# Mutating a minibinder against a TOBE domain protein

The target is a TOBE domain-containing protein from Echinicola: MNQVEGQISGIQSSDHMSLVFLDLGNGIEFQSILLDTQESAHYLQKGNRVNILFKETELVLSKEKEINISLENQILASITEIKKGEILTRIRLKTVIGDLVALISTTSSNNMSLKVKEPILAMVKFNEVILSPL

The starting minibinder is: DLEELFEEYVKQYGFKDPSSYHRYAKENGLSEEEREEFAQMAIEYYKKEDELIDKFLDEDDEQ

Predicted starting complex, target first:
């Protein structure tokens, strides 16, 4: 489980749903979608700090430093470690907001020819980003 | 009981849909406080799952 801390910078609500904008610092903004509003979850307020979590299996990697794709949460990283198993490969990433881990298929890792110290774009879809009050 | 509800959630969605716990809690009528507790249970469960996967990868690498 990847975990970082950020500040709620904006909330857009419709019916029972909210799109939450998160300032992670260093010019990085993430988005998360929740089945809550400021009325149904009182921690959802602009300015509040929250834990931001997403599964290692949900982190998507691209060698393209910029890509037009519907993965809303993007951060540039460098590969610090590659641990290859038979089926799964664990990739450790260094970013300006801290260390992240991606868990991808070994087939994908081989096909992408991933190397330590290589720059890579890390992405996660807004529905896979979990918020937790501090 | 909230722990029983979480065990049922994990059986249905566990590894396949780890982000669904919020929807599951809402559908079962949990209060804001209960949903926060359910979320902490989910976070803890998925952290343990990641540790097991990491141990598996470490054992493969040693061979």
């Amino acid at each position: 489980m990847n975990q970082v801390e950020g500040q709620i910078s904006g909330i857009q609500s419709s019916d029972h749903m909210s799109l939450v904008f998160l300032d992670l610092g260093n010019g990085i903004e993430f988005q998360s979608i929740l089945l809550d509003t400021q009325e149904s979850a009182h921690y959802l307020q602009k300015g509040n700090r929250v834990n931001i979590l997403f599964k290692e299996t949900e982190l998507v990697l691209s060698k393209e430093k910029e890509i037009n794709i519907s993965l809303e949460n993007q951060i540039l990283a460098s590969i610090t470690e590659i641990k290859k198993g038979e089926i799964l490969t664990r990739i450790r990433l260094k970013t300006v907001i801290g260390d992240l881990v991606a868990l991808i298929s070994t087939t994908s890792s081989n096909n992408m020819s991933l190397k330590v110290k290589e720059p890579i774009l890390a992405m996660v879809k807004f529905n896979e980003v979990i918020l937790s009050p501090l | 009981d909230l722990e029983e509800l979480f065990e049922e959630y994990v059986k249905q969605y566990g590894f396949k849909d780890p982000s669904s716990y919020h929807r599951y809690a809402k559908e079962n009528g949990l209060s804001e406080e209960e949903r926060e507790e359910f979320a902490q249970m989910a976070i803890e469960y998925y952290k343990k799952e990641d540790e097991l996967i990491d141990k598996f990868l470490d054992e493969d690498d040693e061979q």

All structures and binding effects here are computed rather than measured, so they may be mistaken.

1. Should the binder mutations E36S and Y46W go into affinity maturation? Prediction: optional; binding seems unaffected. Trp46 keeps the tyrosine's packing against target Met1 and Lys55 and adds Ile130, while Ser36 gives up glancing contacts with target Tyr43 and Pro133. The larger ring brings no evident net benefit, so the starting design remains the baseline.

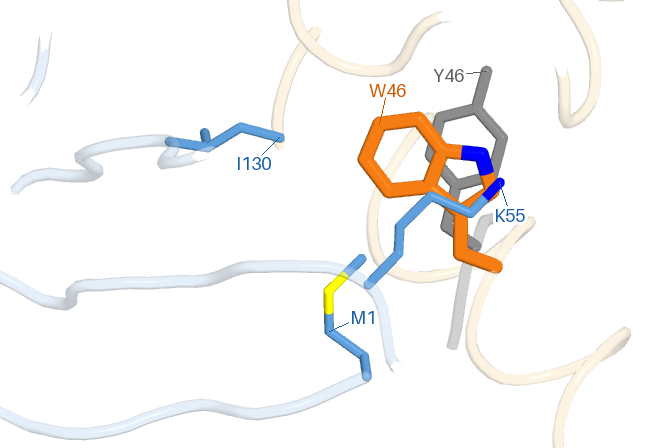
Y46W beside target Met1, Lys55 and Ile130, with the old side chain gray, the new one orange and target residues blue. Dashes in these pictures mark polar contacts in a single prediction; the text goes by what most predictions agree on, which may be fewer bonds.

2. What would you expect Y21I and Q40N to do to binding? Prediction: probably nothing. Ile21 loses the tyrosine's contact with target Ile130, and the shorter Asn40 no longer hydrogen-bonds to target Ser132. These contacts may be dispensable, or offset by new packing elsewhere. The baseline stays.

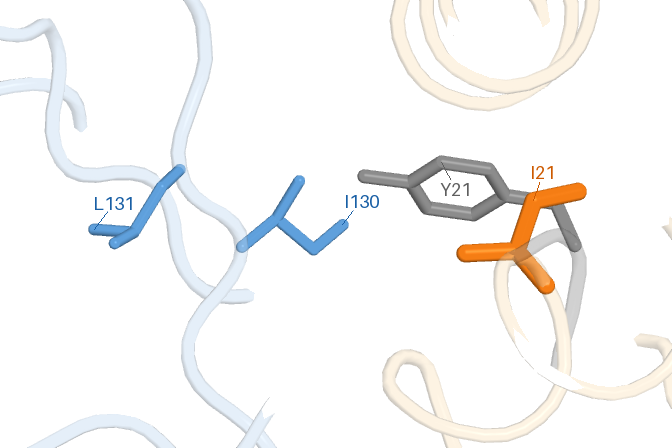
Y21I near target Ile130 and Leu131.

3. Does binding go down after P18Q and L57I? Prediction: no, it stays level. Gln18 adds packing against target Ile130 and a backbone hydrogen bond with Glu128, while Ile57 touches target Lys83 as well as Leu88. Extra contacts evidently need not improve a design, and neither mutation is kept.

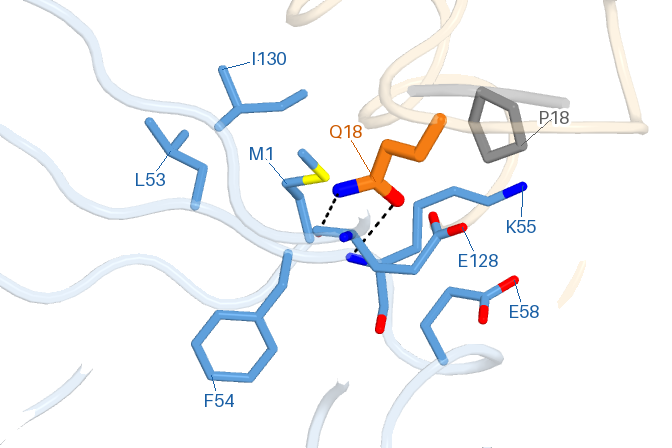
P18Q among target Lys55, Glu128 and Ile130.

4. Are I53L and L57V tolerated without loss of affinity? Prediction: yes, and modelled affinity even improves. Leu53 holds on to target Leu103 and also reaches Leu88; Val57 keeps target Leu88 and adds Lys83. Binder Asp50 gains a hydrogen bond to the backbone of target Glu56. The reshaped pair may fit this hydrophobic patch better, and the mutant becomes the baseline.

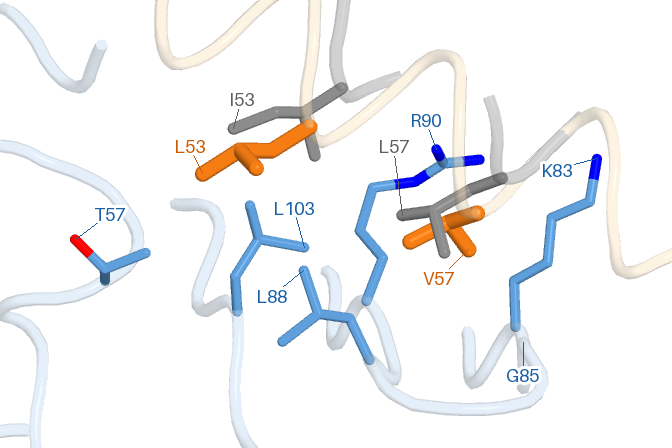
I53L and L57V with target Lys83, Leu88 and Leu103.

5. Do S19M and D54H tighten or loosen the modelled complex? Prediction: they tighten it. Met19 trades serine's hydrogen bond to the target's Asn127 backbone for nonpolar contact with Ile33. Asp54 had a salt bridge to target Arg90 but sat near the negative Glu56; His54 hydrogen-bonds to that glutamate and rests against target Arg90 and Leu103. Less repulsion, better packing or both could be responsible. Both mutations are carried forward.

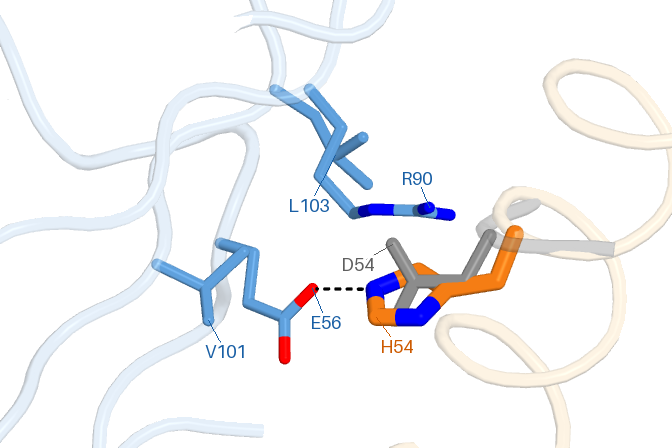
D54H with target Glu56, Arg90 and Leu103.

6. Should E32R and D61L be taken forward? Prediction: no; they seem to undermine binding. Glu32 nestles against the target loop from Ser40 to His42, hydrogen-bonding to the histidine's backbone and side chain; Arg32 merely leans on that histidine. Leu61 still touches target Lys83 but cannot replace aspartate's salt bridge. Either polar loss could matter.

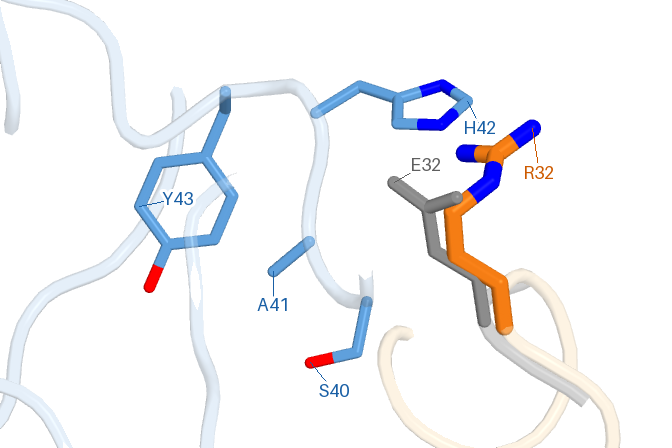
E32R at target Ser40, Ala41, His42 and Tyr43.

7. What, if anything, should R35Q and E49K do to binding strength? Prediction: probably weaken it. Neutral Gln35 loses arginine's salt bridge to target Asp36 and its hydrogen bond to the Ser40 backbone. Reversing the charge at binder position 49 removes the salt bridge to target Lys55. Lost charge pairing is the likely cause, and the baseline stands.

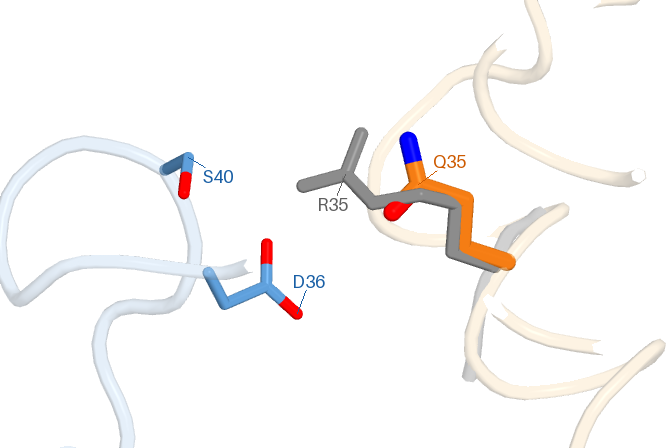
R35Q near target Asp36 and Ser40.

8. After P18N and E36L, does binding fall? Prediction: no, it holds steady. Asn18 abandons proline's packing against target Glu128 and Ile130, whereas Leu36 settles onto target Tyr43 and Pro133, where glutamate only grazed the tyrosine. Gain and loss may cancel. Neither mutation is adopted.

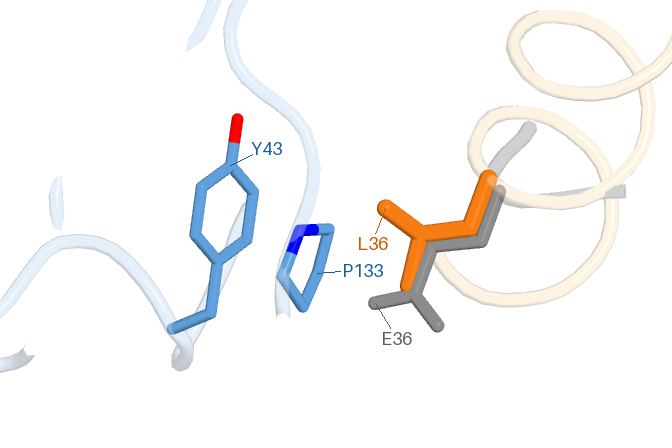
E36L beside target Tyr43 and Pro133.

9. Is D50E tolerated? Prediction: yes, with computed affinity unchanged. Either acid hydrogen-bonds to the backbones of target Met1 and Glu56, packs against both, and sits near the latter's negative charge. An extra methylene leaves the chemistry much the same, and the baseline retains Asp50.

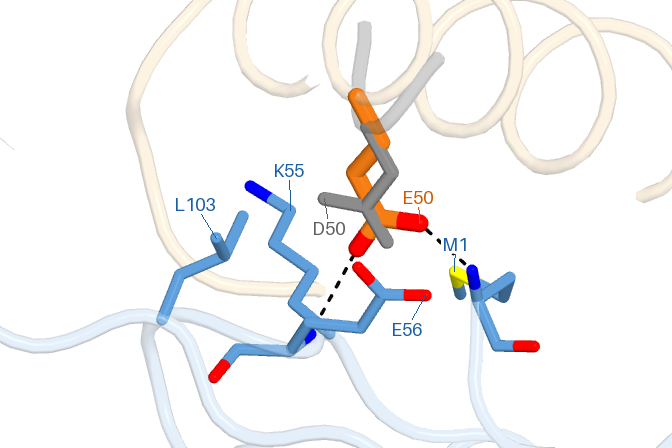
D50E with target Met1, Lys55 and Glu56.

10. In the model, do P18R and K47W tighten or loosen the complex? Prediction: they loosen it. Arg18 preserves proline's contacts but brings positive charge close to target Lys55, while Trp47 simply inherits lysine's contact with target Met1. Repulsion is a plausible cause, although the tryptophan cannot be ruled out. Both are dropped.

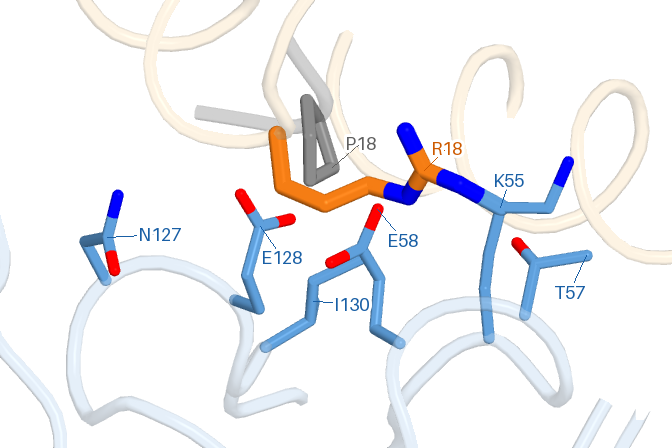
P18R among target Lys55, Glu128 and Ile130.

11. Do E32T and E49R belong in an affinity-maturation round? Prediction: no; they appear to weaken binding. Short Thr32 only brushes target Ser40, forfeiting the hydrogen bonds to His42. Arg49 finds a hydrogen bond to target Thr57, but replaces the salt bridge to Lys55 with a like-charge encounter. Both changes echo mutants 6 and 7.

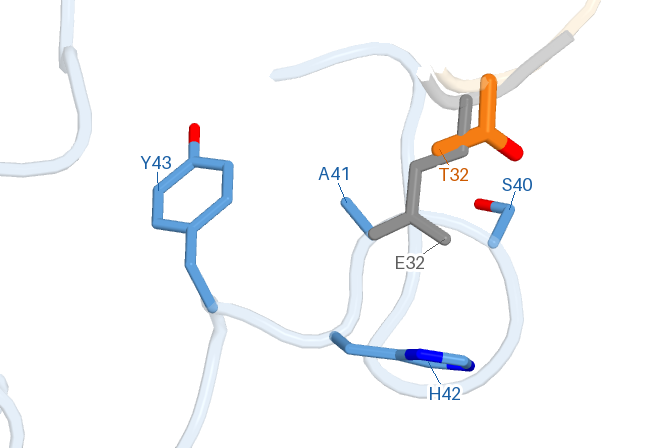
E32T at target Ser40, Ala41 and His42.

12. How would you expect E32N and L53F to affect binding? Prediction: they probably weaken it. Asn32 hydrogen-bonds to the backbone of target Ser40 but lets go of Ala41 and His42. Phe53 keeps leucine's contacts and adds target Thr57. The reduced hold on the loop is again suspect, though the bulkier ring may contribute. The baseline is unchanged.

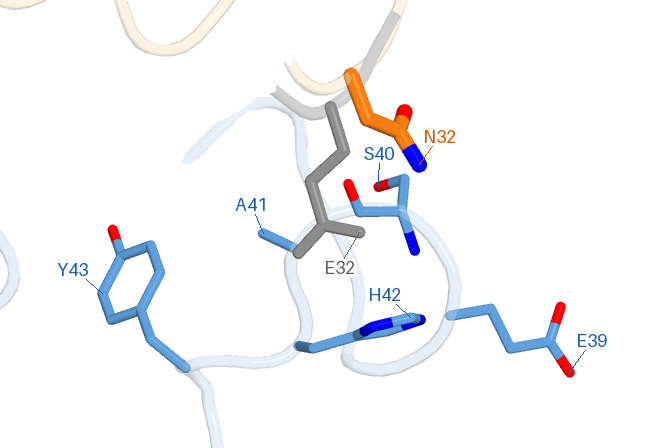
E32N beside the target loop from Glu39 to Tyr43.

13. Does binding go down with H22I and D58H? Prediction: yes, it goes down. Ile22 lies against target Leu35, as histidine did, but its side chain cannot hydrogen-bond. His58 exchanges aspartate's salt bridge to target Arg90 for packing against Lys83, and binder Asp60 loses contact with target Gly85 and Glu86. These losses may explain the decline, and the mutant is set aside.

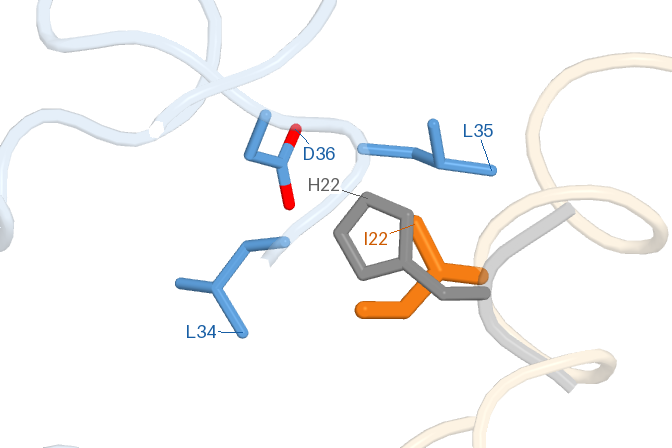
H22I near target Leu34, Leu35 and Asp36.

14. Can the binder take F15M and H22Q without losing affinity? Prediction: yes, and expected affinity improves greatly. Gln22 keeps the packing against target Leu35 and adds a hydrogen bond to its backbone. Phe15 only skimmed target Lys55, and Met15 makes no lasting contact. A flexible amide may suit this backbone, but His22 makes such a bond in mutant 8 without net gain, so the contacts do not fully explain the leap. Both mutations join the baseline.

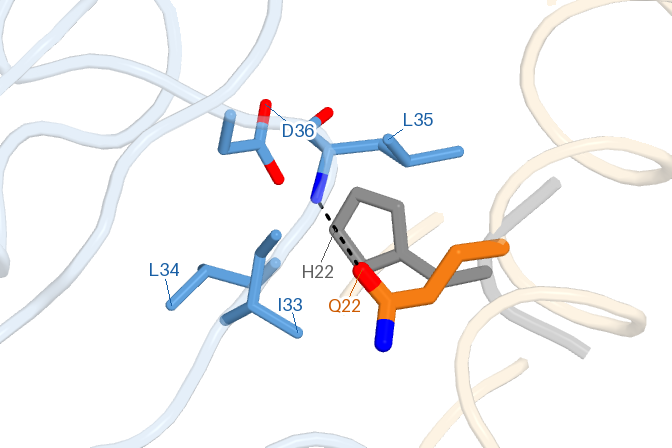
H22Q with target Ile33, Leu34, Leu35 and Asp36.

15. Does A39N tighten or loosen the computed complex? Prediction: it tightens it. Alanine had no stable contact, whereas Asn39 hydrogen-bonds to the backbone of target Leu131. Binder Glu36 also gains a hydrogen bond to target Ser132. Here a lone mutation earns the credit, probably because a small amide just reaches this strand. It is kept.

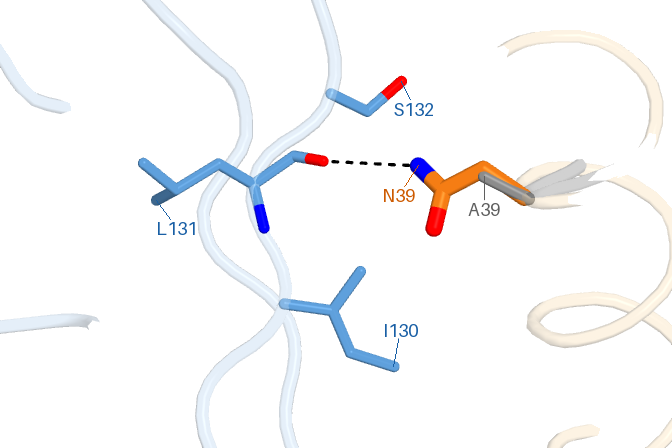
A39N beside target Ile130, Leu131 and Ser132.

16. Should Q22E and N39Y go into affinity maturation? Prediction: no; they seem to undermine binding severely. Glu22 retains the bond to the target's Leu35 backbone but places negative charge near Asp36. Tyr39 loses the bond to target Leu131, and binder Glu36 loses its contacts with target Ser132 and Pro133. Repulsion and a disrupted strand contact may both contribute.

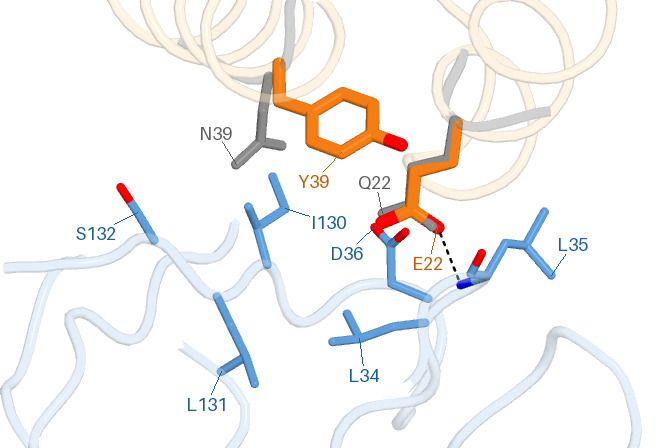
Q22E and N39Y with target Leu35, Asp36, Leu131 and Ser132.

17. What would you expect from N39F and Y46F? Prediction: probably much weaker binding. Phe46 preserves tyrosine's packing against target Met1, Lys55 and Ile130. Phe39 cannot hydrogen-bond to target Leu131, and binder Glu36 again loses its bond to target Ser132. Position 39 is the likelier cause, though this mutant does not isolate it. Neither mutation is kept.

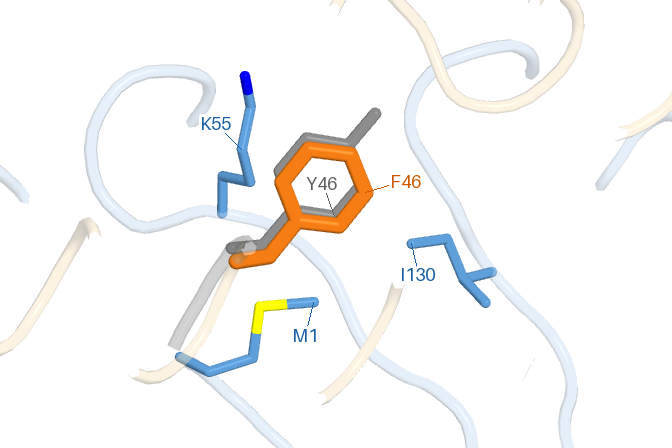
Y46F beside target Met1, Lys55 and Ile130.

The best design is mutant 15, which carries F15M, S19M, H22Q, A39N, I53L, D54H and L57V. Its interface is confidently modelled, and it is predicted to bind far better than the starting design: DLEELFEEYVKQYGMKDPMSYQRYAKENGLSEEEREEFNQMAIEYYKKEDELLHKFVDEDDEQ

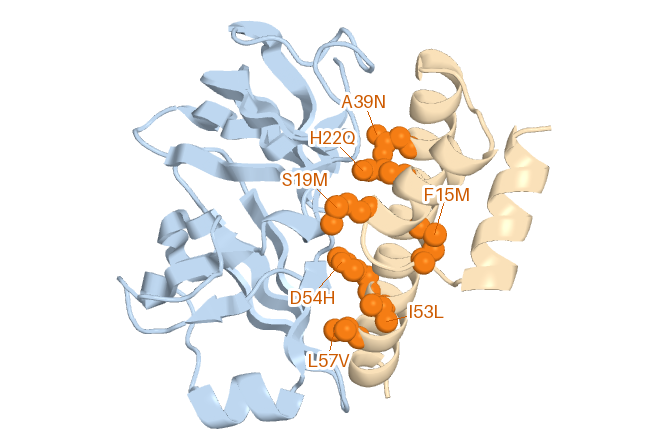
The final complex, with the target pale blue, the binder pale orange and side chains that differ from the start as orange spheres.

So what does this target want from a binder? The predictions favor neutral amides that reach its backbone: Asn39 for target Leu131 and, less certainly because it arrives with Met15, Gln22 for target Leu35. They favor aliphatic side chains on its nonpolar patches, with Met19 against target Ile33 and Leu35, and Leu53 and Val57 around target Leu88. Beside target Glu56, they lean toward histidine over aspartate at position 54. These packing and histidine preferences come from paired mutations.

The predictions also favor keeping binder Glu32 on the target's His42 loop, Arg35 opposite target Asp36, and acids at positions 49, 58 and 61 toward target Lys55, Arg90 and Lys83, respectively. They argue against aromatic rings at binder position 39, positive charge at 18 or 49, and negative charge at 22.